Interviewer: The target is the DM10 domain of human nucleoside diphosphate kinase homolog 7.

Its sequence is: HSERFVFIAEWYDPNASLLRRYELLFYPGDGSVEMHDVKNHRTFLKRTKYDNLHLEDLFIGNKVNVFSRQLVLIDYGDQYTARQLGSRK

The starting minibinder is: GFSKKEIEKLIEKFKKANKKRDIDDGDESLATDLFKLSHQMKSKEDKVKYEQALNAFINAIENYEETGDERFLDIADKKFAEAYKYLQILLAQ

Here is the predicted structure of the unmutated complex.
């Protein structure tokens, strides 16, 4: 079934010199990702397969790339993720 | 993957979204589908440059919506043209 992990991620927008926050969802069963704009409560990226993100990449402080957008994972996005992945570093 | 006809349809939606300055106007999946087109680009450099242009376009529109600063529309037009170039290359593959 569809286990998923949720992180809060920051992206630095170089054209506007602003930090933006997203929820980044990762589904390890099929390697898919989903992204939501936290401030505006809207979907940025609907669930889609993304081969270049793996479970071992998902820990607080890490930089990951999603469609050439570099995200810094700054926090867990839900209690399940914190419990399952919280000892990683 | 997307067929040639589906790519052409997505390009027309992208043009319309640029004119309206609204990537989600009437199609919540448009941004996602445009990003997914990068998977079909043969050149890794083209894939990255297309993704970067598309990211910059979307965020320029968002920054315009938040600030009202029309200089973000100039950025959006430049980045639209860059992304559009790579979509034309994709169609020619």
């Amino acid at each position: 079934h569809s286990e998923r992990f949720v992180f809060i991620a920051e992206w630095y927008d170089p054209n506007a010199s602003l930090l933006r926050r997203y929820e980044l969802l990762f589904y390890p069963g099929d390697g898919s990702v989903e992204m939501h704009d936290v401030k505006n409560h809207r979907t940025f990226l609907k669930r889609t397969k993304y081969d270049n993100l793996h479970l071992e990449d998902l820990f607080i402080g890490n930089k990951v790339n999603v469609f050439s957008r570099q995200l810094v994972l700054i926090d867990y996005g839900d209690q399940y993720t914190a419990r399952q992945l919280g000892s990683r570093k | 993957g997307f067929s040639k006809k589906e790519i052409e349809k997505l390009i027309e939606k992208f043009k319309k979204a640029n004119k309206k300055r609204d990537i989600d106007d009437g199609d919540e999946s448009l941004a996602t589908d445009l990003f997914k087109l990068s998977h079909q680009m043969k050149s890794k450099e083209d894939k990255v440059k297309y993704e970067q242009a598309l990211n910059a376009f979307i965020n320029a529109i968002e920054n315009y919506e938040e600030t009202g600063d029309e200089r973000f529309l100039d950025i959006a037009d430049k980045k639209f043209a860059e992304a559009y170039k790579y979509l034309q290359i994709l169609l020619a593959q």

Designer: All the structures and binding effects we discuss are computed predictions, not measurements.

Interviewer: I'm deciding whether to order the serine 29 to glycine mutant of this binder. Does it bind the target better or worse than the starting design?

Designer: Worse; predicted binding drops, so the starting design remains our template. Either residue, in helix 2, only grazes target Lys46. Elsewhere, contacts rearrange: binder Ile58 leaves target Phe44, and binder Asn59 switches its hydrogen bond from target Arg69 to Asp13. Those shifts may matter, but the local contact explains little.

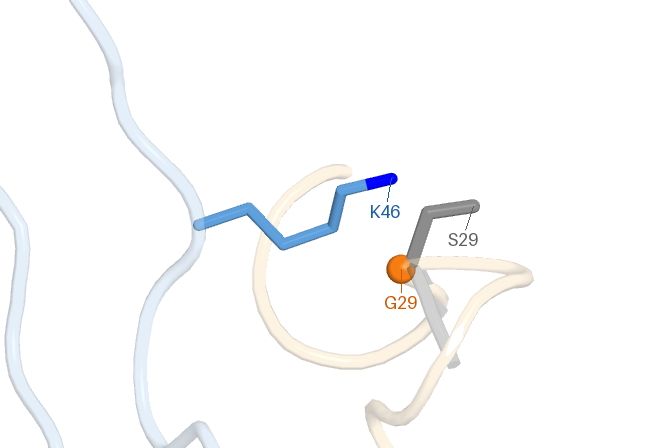
Serine 29 to glycine beside target Lys46, with the old side chain in gray, the new in orange and target residues in blue. Each close-up shows one of several predicted models, with close polar atoms joined by dashes; a bond that most other predictions lack is treated as absent in the text.

Interviewer: Up, down or flat: binding after aspartate 25 to lysine, alanine 31 to lysine and valine 48 to threonine together?

Designer: Up, in the prediction, and this mutant becomes the template. In helix 2, Lys31 rests against target Phe44, which alanine hardly reached. Binder loop residue 25 still has no stable contact, residue 48 still just brushes target Ser68, and binder Asp24 now meets target Arg42. Lysine's long hydrocarbon stem plausibly suits the aromatic ring, but no single mutation can take the credit.

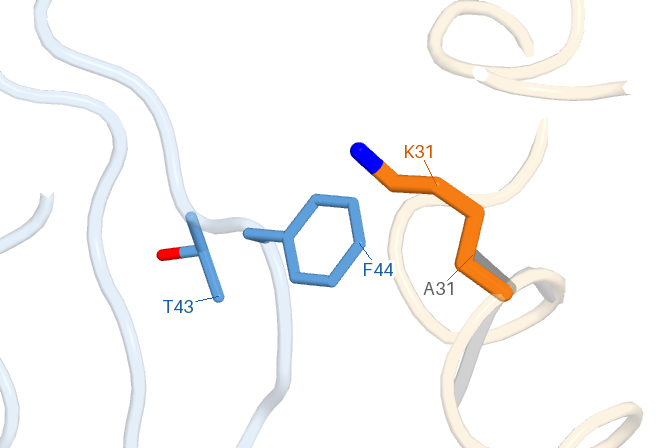
Alanine 31 to lysine, with target Thr43 and Phe44.

Interviewer: Does glutamate 51 to isoleucine improve binding, or is it a liability?

Designer: It's a large predicted liability, so the template stays. This helix 3 position keeps touching target Phe67 but loses its hydrogen bond to target Ser68, and binder Asn55 stops leaning on target Arg69. Despite new contacts elsewhere, hydrocarbon alone seems a poor substitute for glutamate's polar tip.

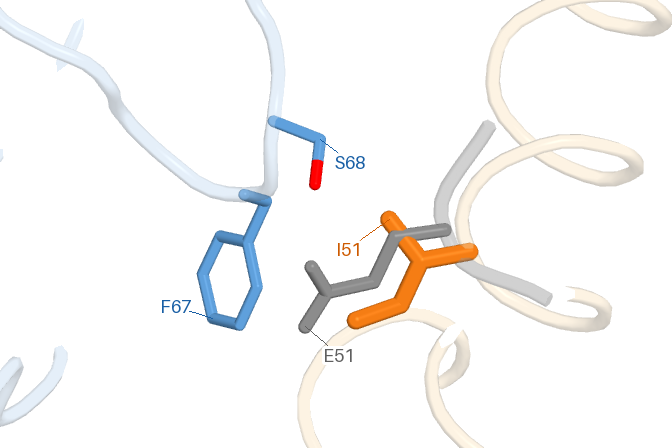
Glutamate 51 to isoleucine, with target Phe67 and Ser68.

Interviewer: Would a mutant with phenylalanine 35 to valine bind better or worse than the template?

Designer: Far worse; modelled binding drops sharply, and we keep phenylalanine. From helix 2, its ring lies against target Phe44, Leu45 and Phe67. Valine no longer reaches Phe44, and binder His39 also comes off target Phe67. The smaller side chain probably leaves this hydrophobic patch underfilled.

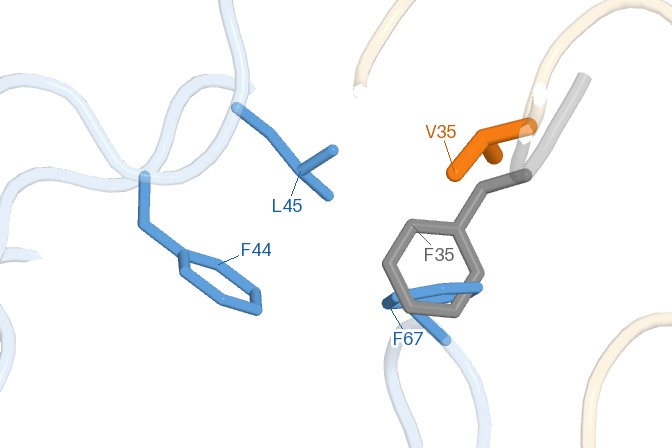
Phenylalanine 35 to valine, with target Phe44, Leu45 and Phe67.

Interviewer: Is binding up, down or flat after phenylalanine 72 to tyrosine?

Designer: Flat, as computed, so the template is unchanged. Either ring in helix 4 sits against target Ala16, and the added hydroxyl finds no hydrogen-bond partner on the target.

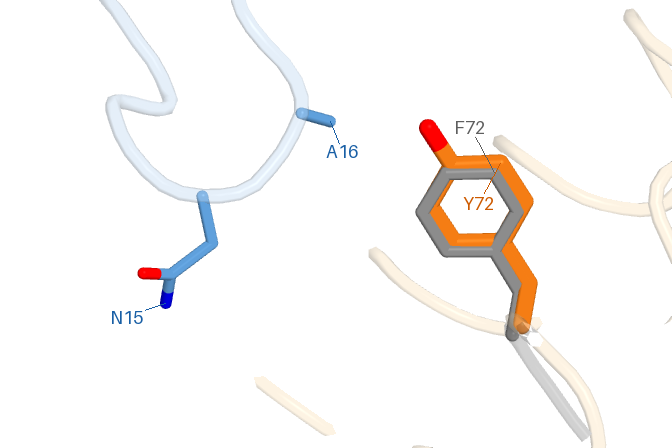
Phenylalanine 72 to tyrosine, with target Asn15 and Ala16.

Interviewer: Is glutamate 62 to methionine an improvement or a liability?

Designer: It improves predicted binding slightly and joins the template. The helix 3 glutamate forms a salt bridge with target Arg20 but lies near the negative target Asp37. Methionine gives up the bridge and lies along Arg20 instead. Relief from repulsion, together with that packing, may just outweigh the loss.

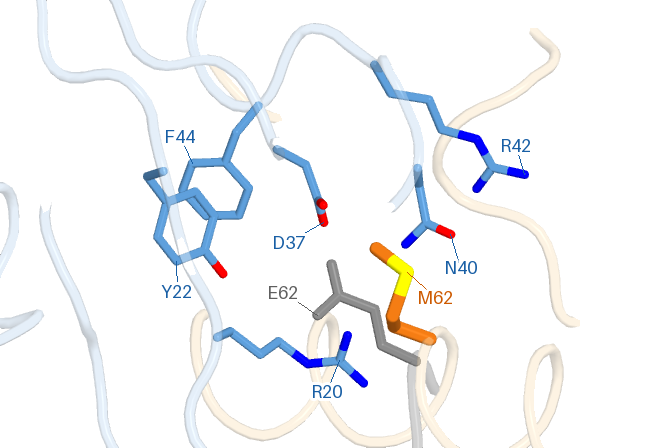
Glutamate 62 to methionine, with target residues including Arg20 and Asp37.

Interviewer: Suppose I'm considering ordering threonine 32 to tyrosine. Does it bind better or worse?

Designer: Much worse, by prediction, so threonine stays. From helix 2, it nestles against target Leu45, Lys46 and Thr48 and hydrogen-bonds to the Lys46 backbone. Tyrosine bonds to Thr48 instead and loses Leu45, while binder Lys31 stops packing against target Phe44. The ring is probably too bulky here and displaces its neighbors.

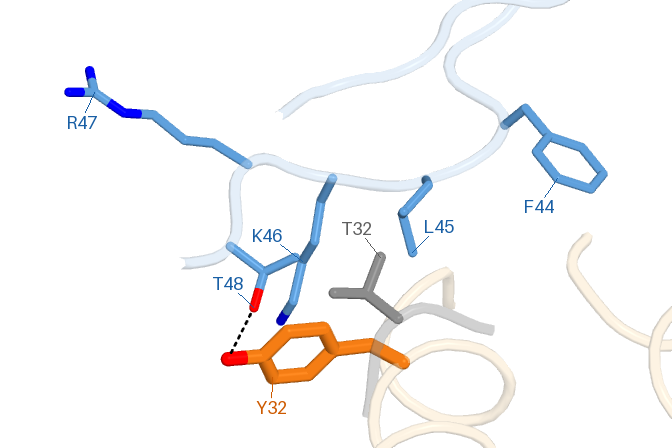
Threonine 32 to tyrosine, with target Phe44 through Thr48.

Interviewer: Up, down or flat for asparagine 59 to aspartate?

Designer: Slightly up in the model, and we carry it forward. This helix 3 residue stays against target Trp11, while its hydrogen bond to target Arg69 becomes a salt bridge. The new charge also sits near target Asp13, which may limit the gain.

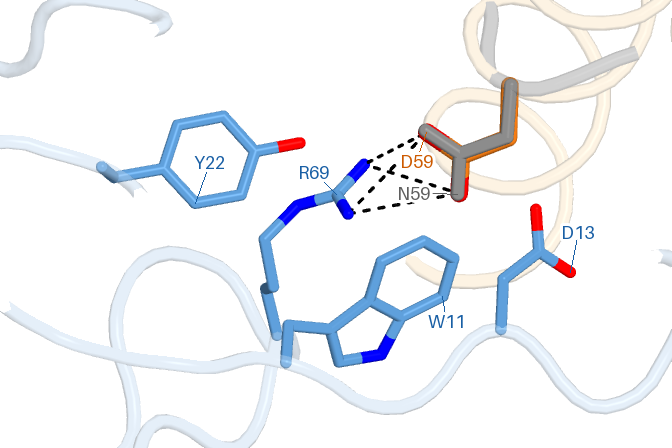
Asparagine 59 to aspartate, with target Trp11, Asp13, Tyr22 and Arg69.

Interviewer: On this template, does serine 29 to glycine help, or is it a liability?

Designer: Neither; it's predicted to be neutral, and serine stays. Here serine hydrogen-bonds to target Lys46, and glycine loses that bond. A new one from binder Glu28 to the target's Thr43 backbone may compensate. The same mutation set the starting design back, so its effect appears to depend on context.

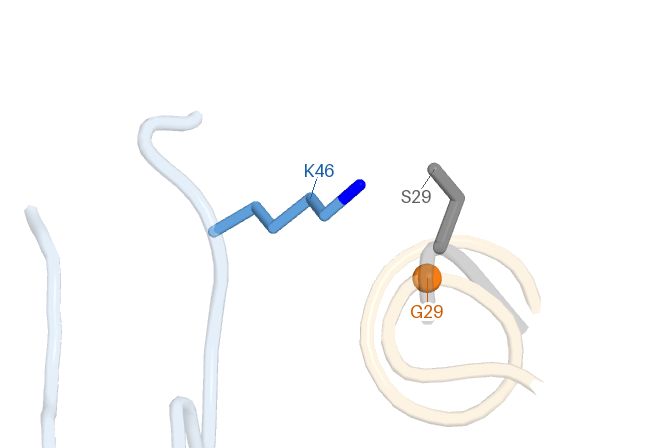
Serine 29 to glycine, with target Lys46.

Interviewer: Is binding better or worse with glutamate 66 to tryptophan?

Designer: Neither; it's expected to be about the same, so we retain glutamate. In helix 3, it forms salt bridges with target Arg20 and Lys39 and a hydrogen bond with target Asn40. Tryptophan lies against those same residues and still bonds to Asn40, apparently trading charge pairing for packing of similar value.

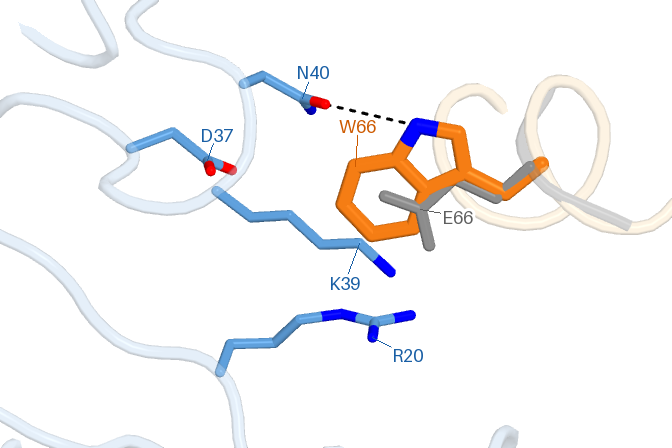
Glutamate 66 to tryptophan, with target Arg20, Asp37, Lys39 and Asn40.

Interviewer: Does glutamate 28 to glycine send binding up or down, or leave it flat?

Designer: Predicted binding is flat, and the template stands. This loop glutamate only skims target Lys46, and glycine makes similarly faint contact with target Thr43, Phe44 and Lys46. Other contacts come and go, but the side chain itself seems to contribute little.

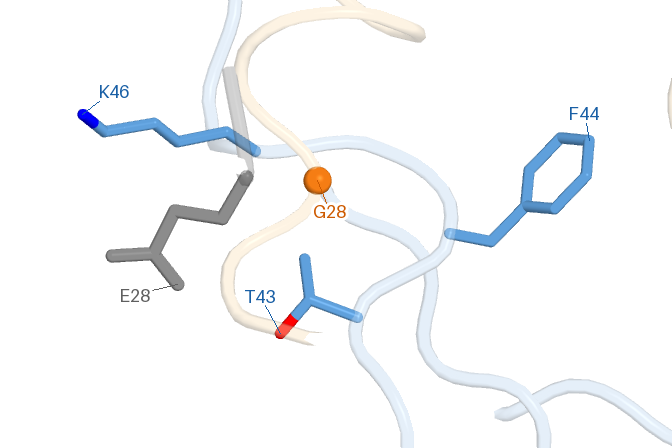
Glutamate 28 to glycine, with target Thr43, Phe44 and Lys46.

Interviewer: Take lysine 36 to glutamine, threonine 67 to serine and tyrosine 84 to glutamate together. Improvement or liability?

Designer: Neither; the set is computed to be neutral and isn't kept. Gln36 in helix 2 hydrogen-bonds to target Thr48 and the target's Lys49 backbone, where lysine scarcely reached Thr48. However, binder Thr32 loses packing against target Leu45 and Lys46, possibly offsetting that. Binder positions 67 and 84, in helices 3 and 4, have no lasting target contact either way.

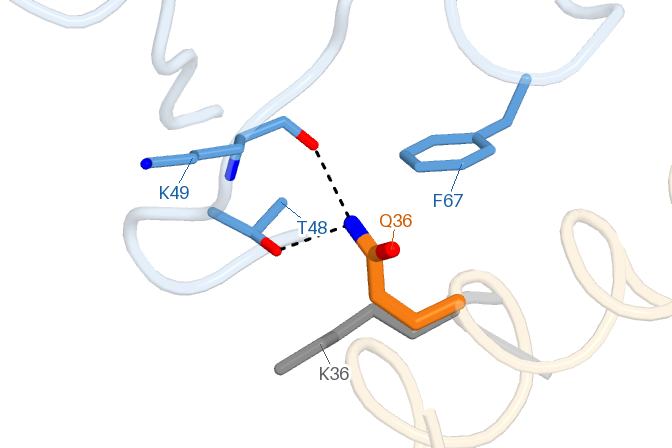
Lysine 36 to glutamine, with target Thr48, Lys49 and Phe67.

Interviewer: Would asparagine 63 to tryptophan bind better or worse than the template?

Designer: About the same, as modelled, so asparagine remains. From helix 3, it hydrogen-bonds to target Asp13 and Arg20. Tryptophan keeps a bond to Asp13 and spreads onto target Ala16 and Leu18, but drops the Arg20 bond. The gains and losses seem to cancel.

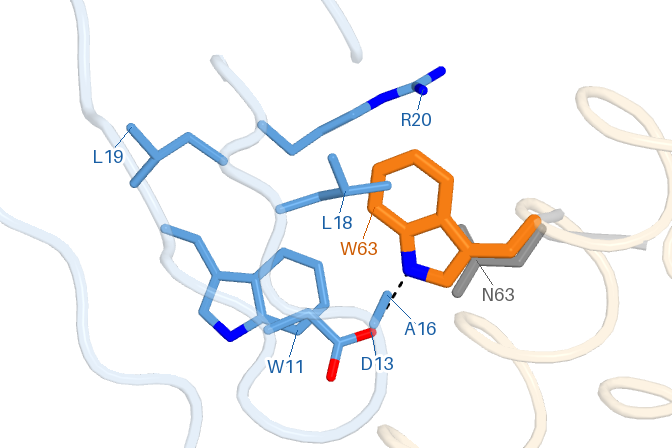
Asparagine 63 to tryptophan, with target residues including Asp13, Ala16, Leu18 and Arg20.

Interviewer: Up, down or flat after glutamate 65 to aspartate?

Designer: Flat, by prediction, and it isn't adopted. The shorter helix 3 side chain loses its salt bridge to target Arg42, as does binder Asp24. That suggests these charge pairs add little.

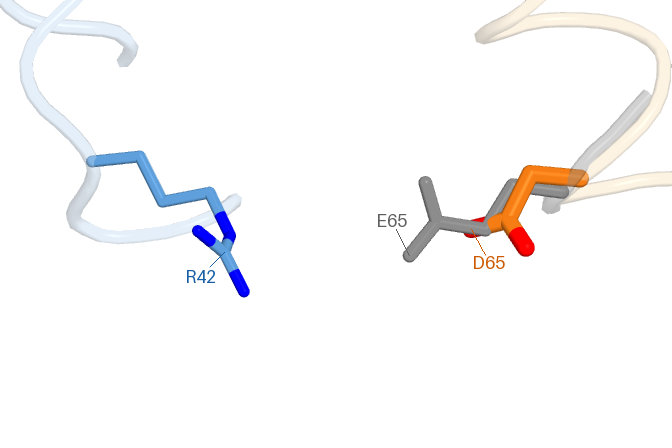
Glutamate 65 to aspartate, with target Arg42.

Interviewer: Which design comes out best overall?

Designer: The current template, which is predicted to bind far better than the start, with a confidently modelled interface. It carries aspartate 25 to lysine, alanine 31 to lysine, valine 48 to threonine, asparagine 59 to aspartate and glutamate 62 to methionine.

Its sequence is: GFSKKEIEKLIEKFKKANKKRDIDKGDESLKTDLFKLSHQMKSKEDKTKYEQALNAFIDAIMNYEETGDERFLDIADKKFAEAYKYLQILLAQ

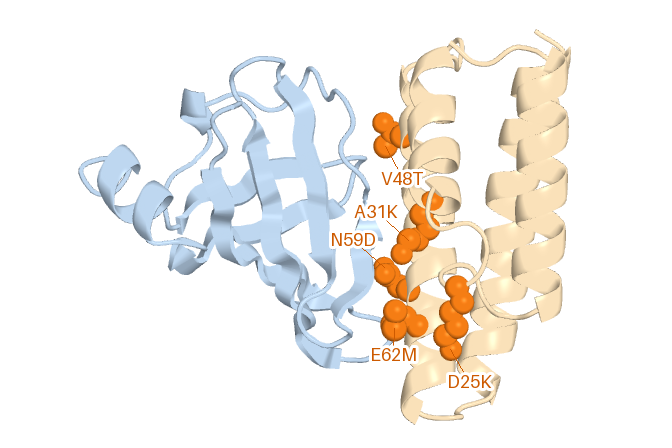
The final complex, with the target in pale blue, the binder in pale orange and side chains that differ from the start as orange spheres.

Interviewer: What does this target want from a binder?

Designer: The predictions favor an interface carried by helices 2 and 3. They favor a large aromatic at binder position 35 against target Phe44 and Phe67, a compact residue at 32 that bonds to the target's Lys46 backbone, and a polar tip at 51 for target Ser68. Smaller gains come from a carboxylate at binder position 59 facing target Arg69, and an uncharged, flexible chain at 62 near target Arg20 and Asp37. Binder Lys31 against target Phe44 may help, though its effect isn't isolated.

They argue against shrinking binder residue 35, putting a bulky ring at 32 or making 51 purely hydrophobic, and glycine at 29 is neutral at best. Tryptophan at binder position 63 or 66 is tolerated, but its extra packing brings no predicted gain.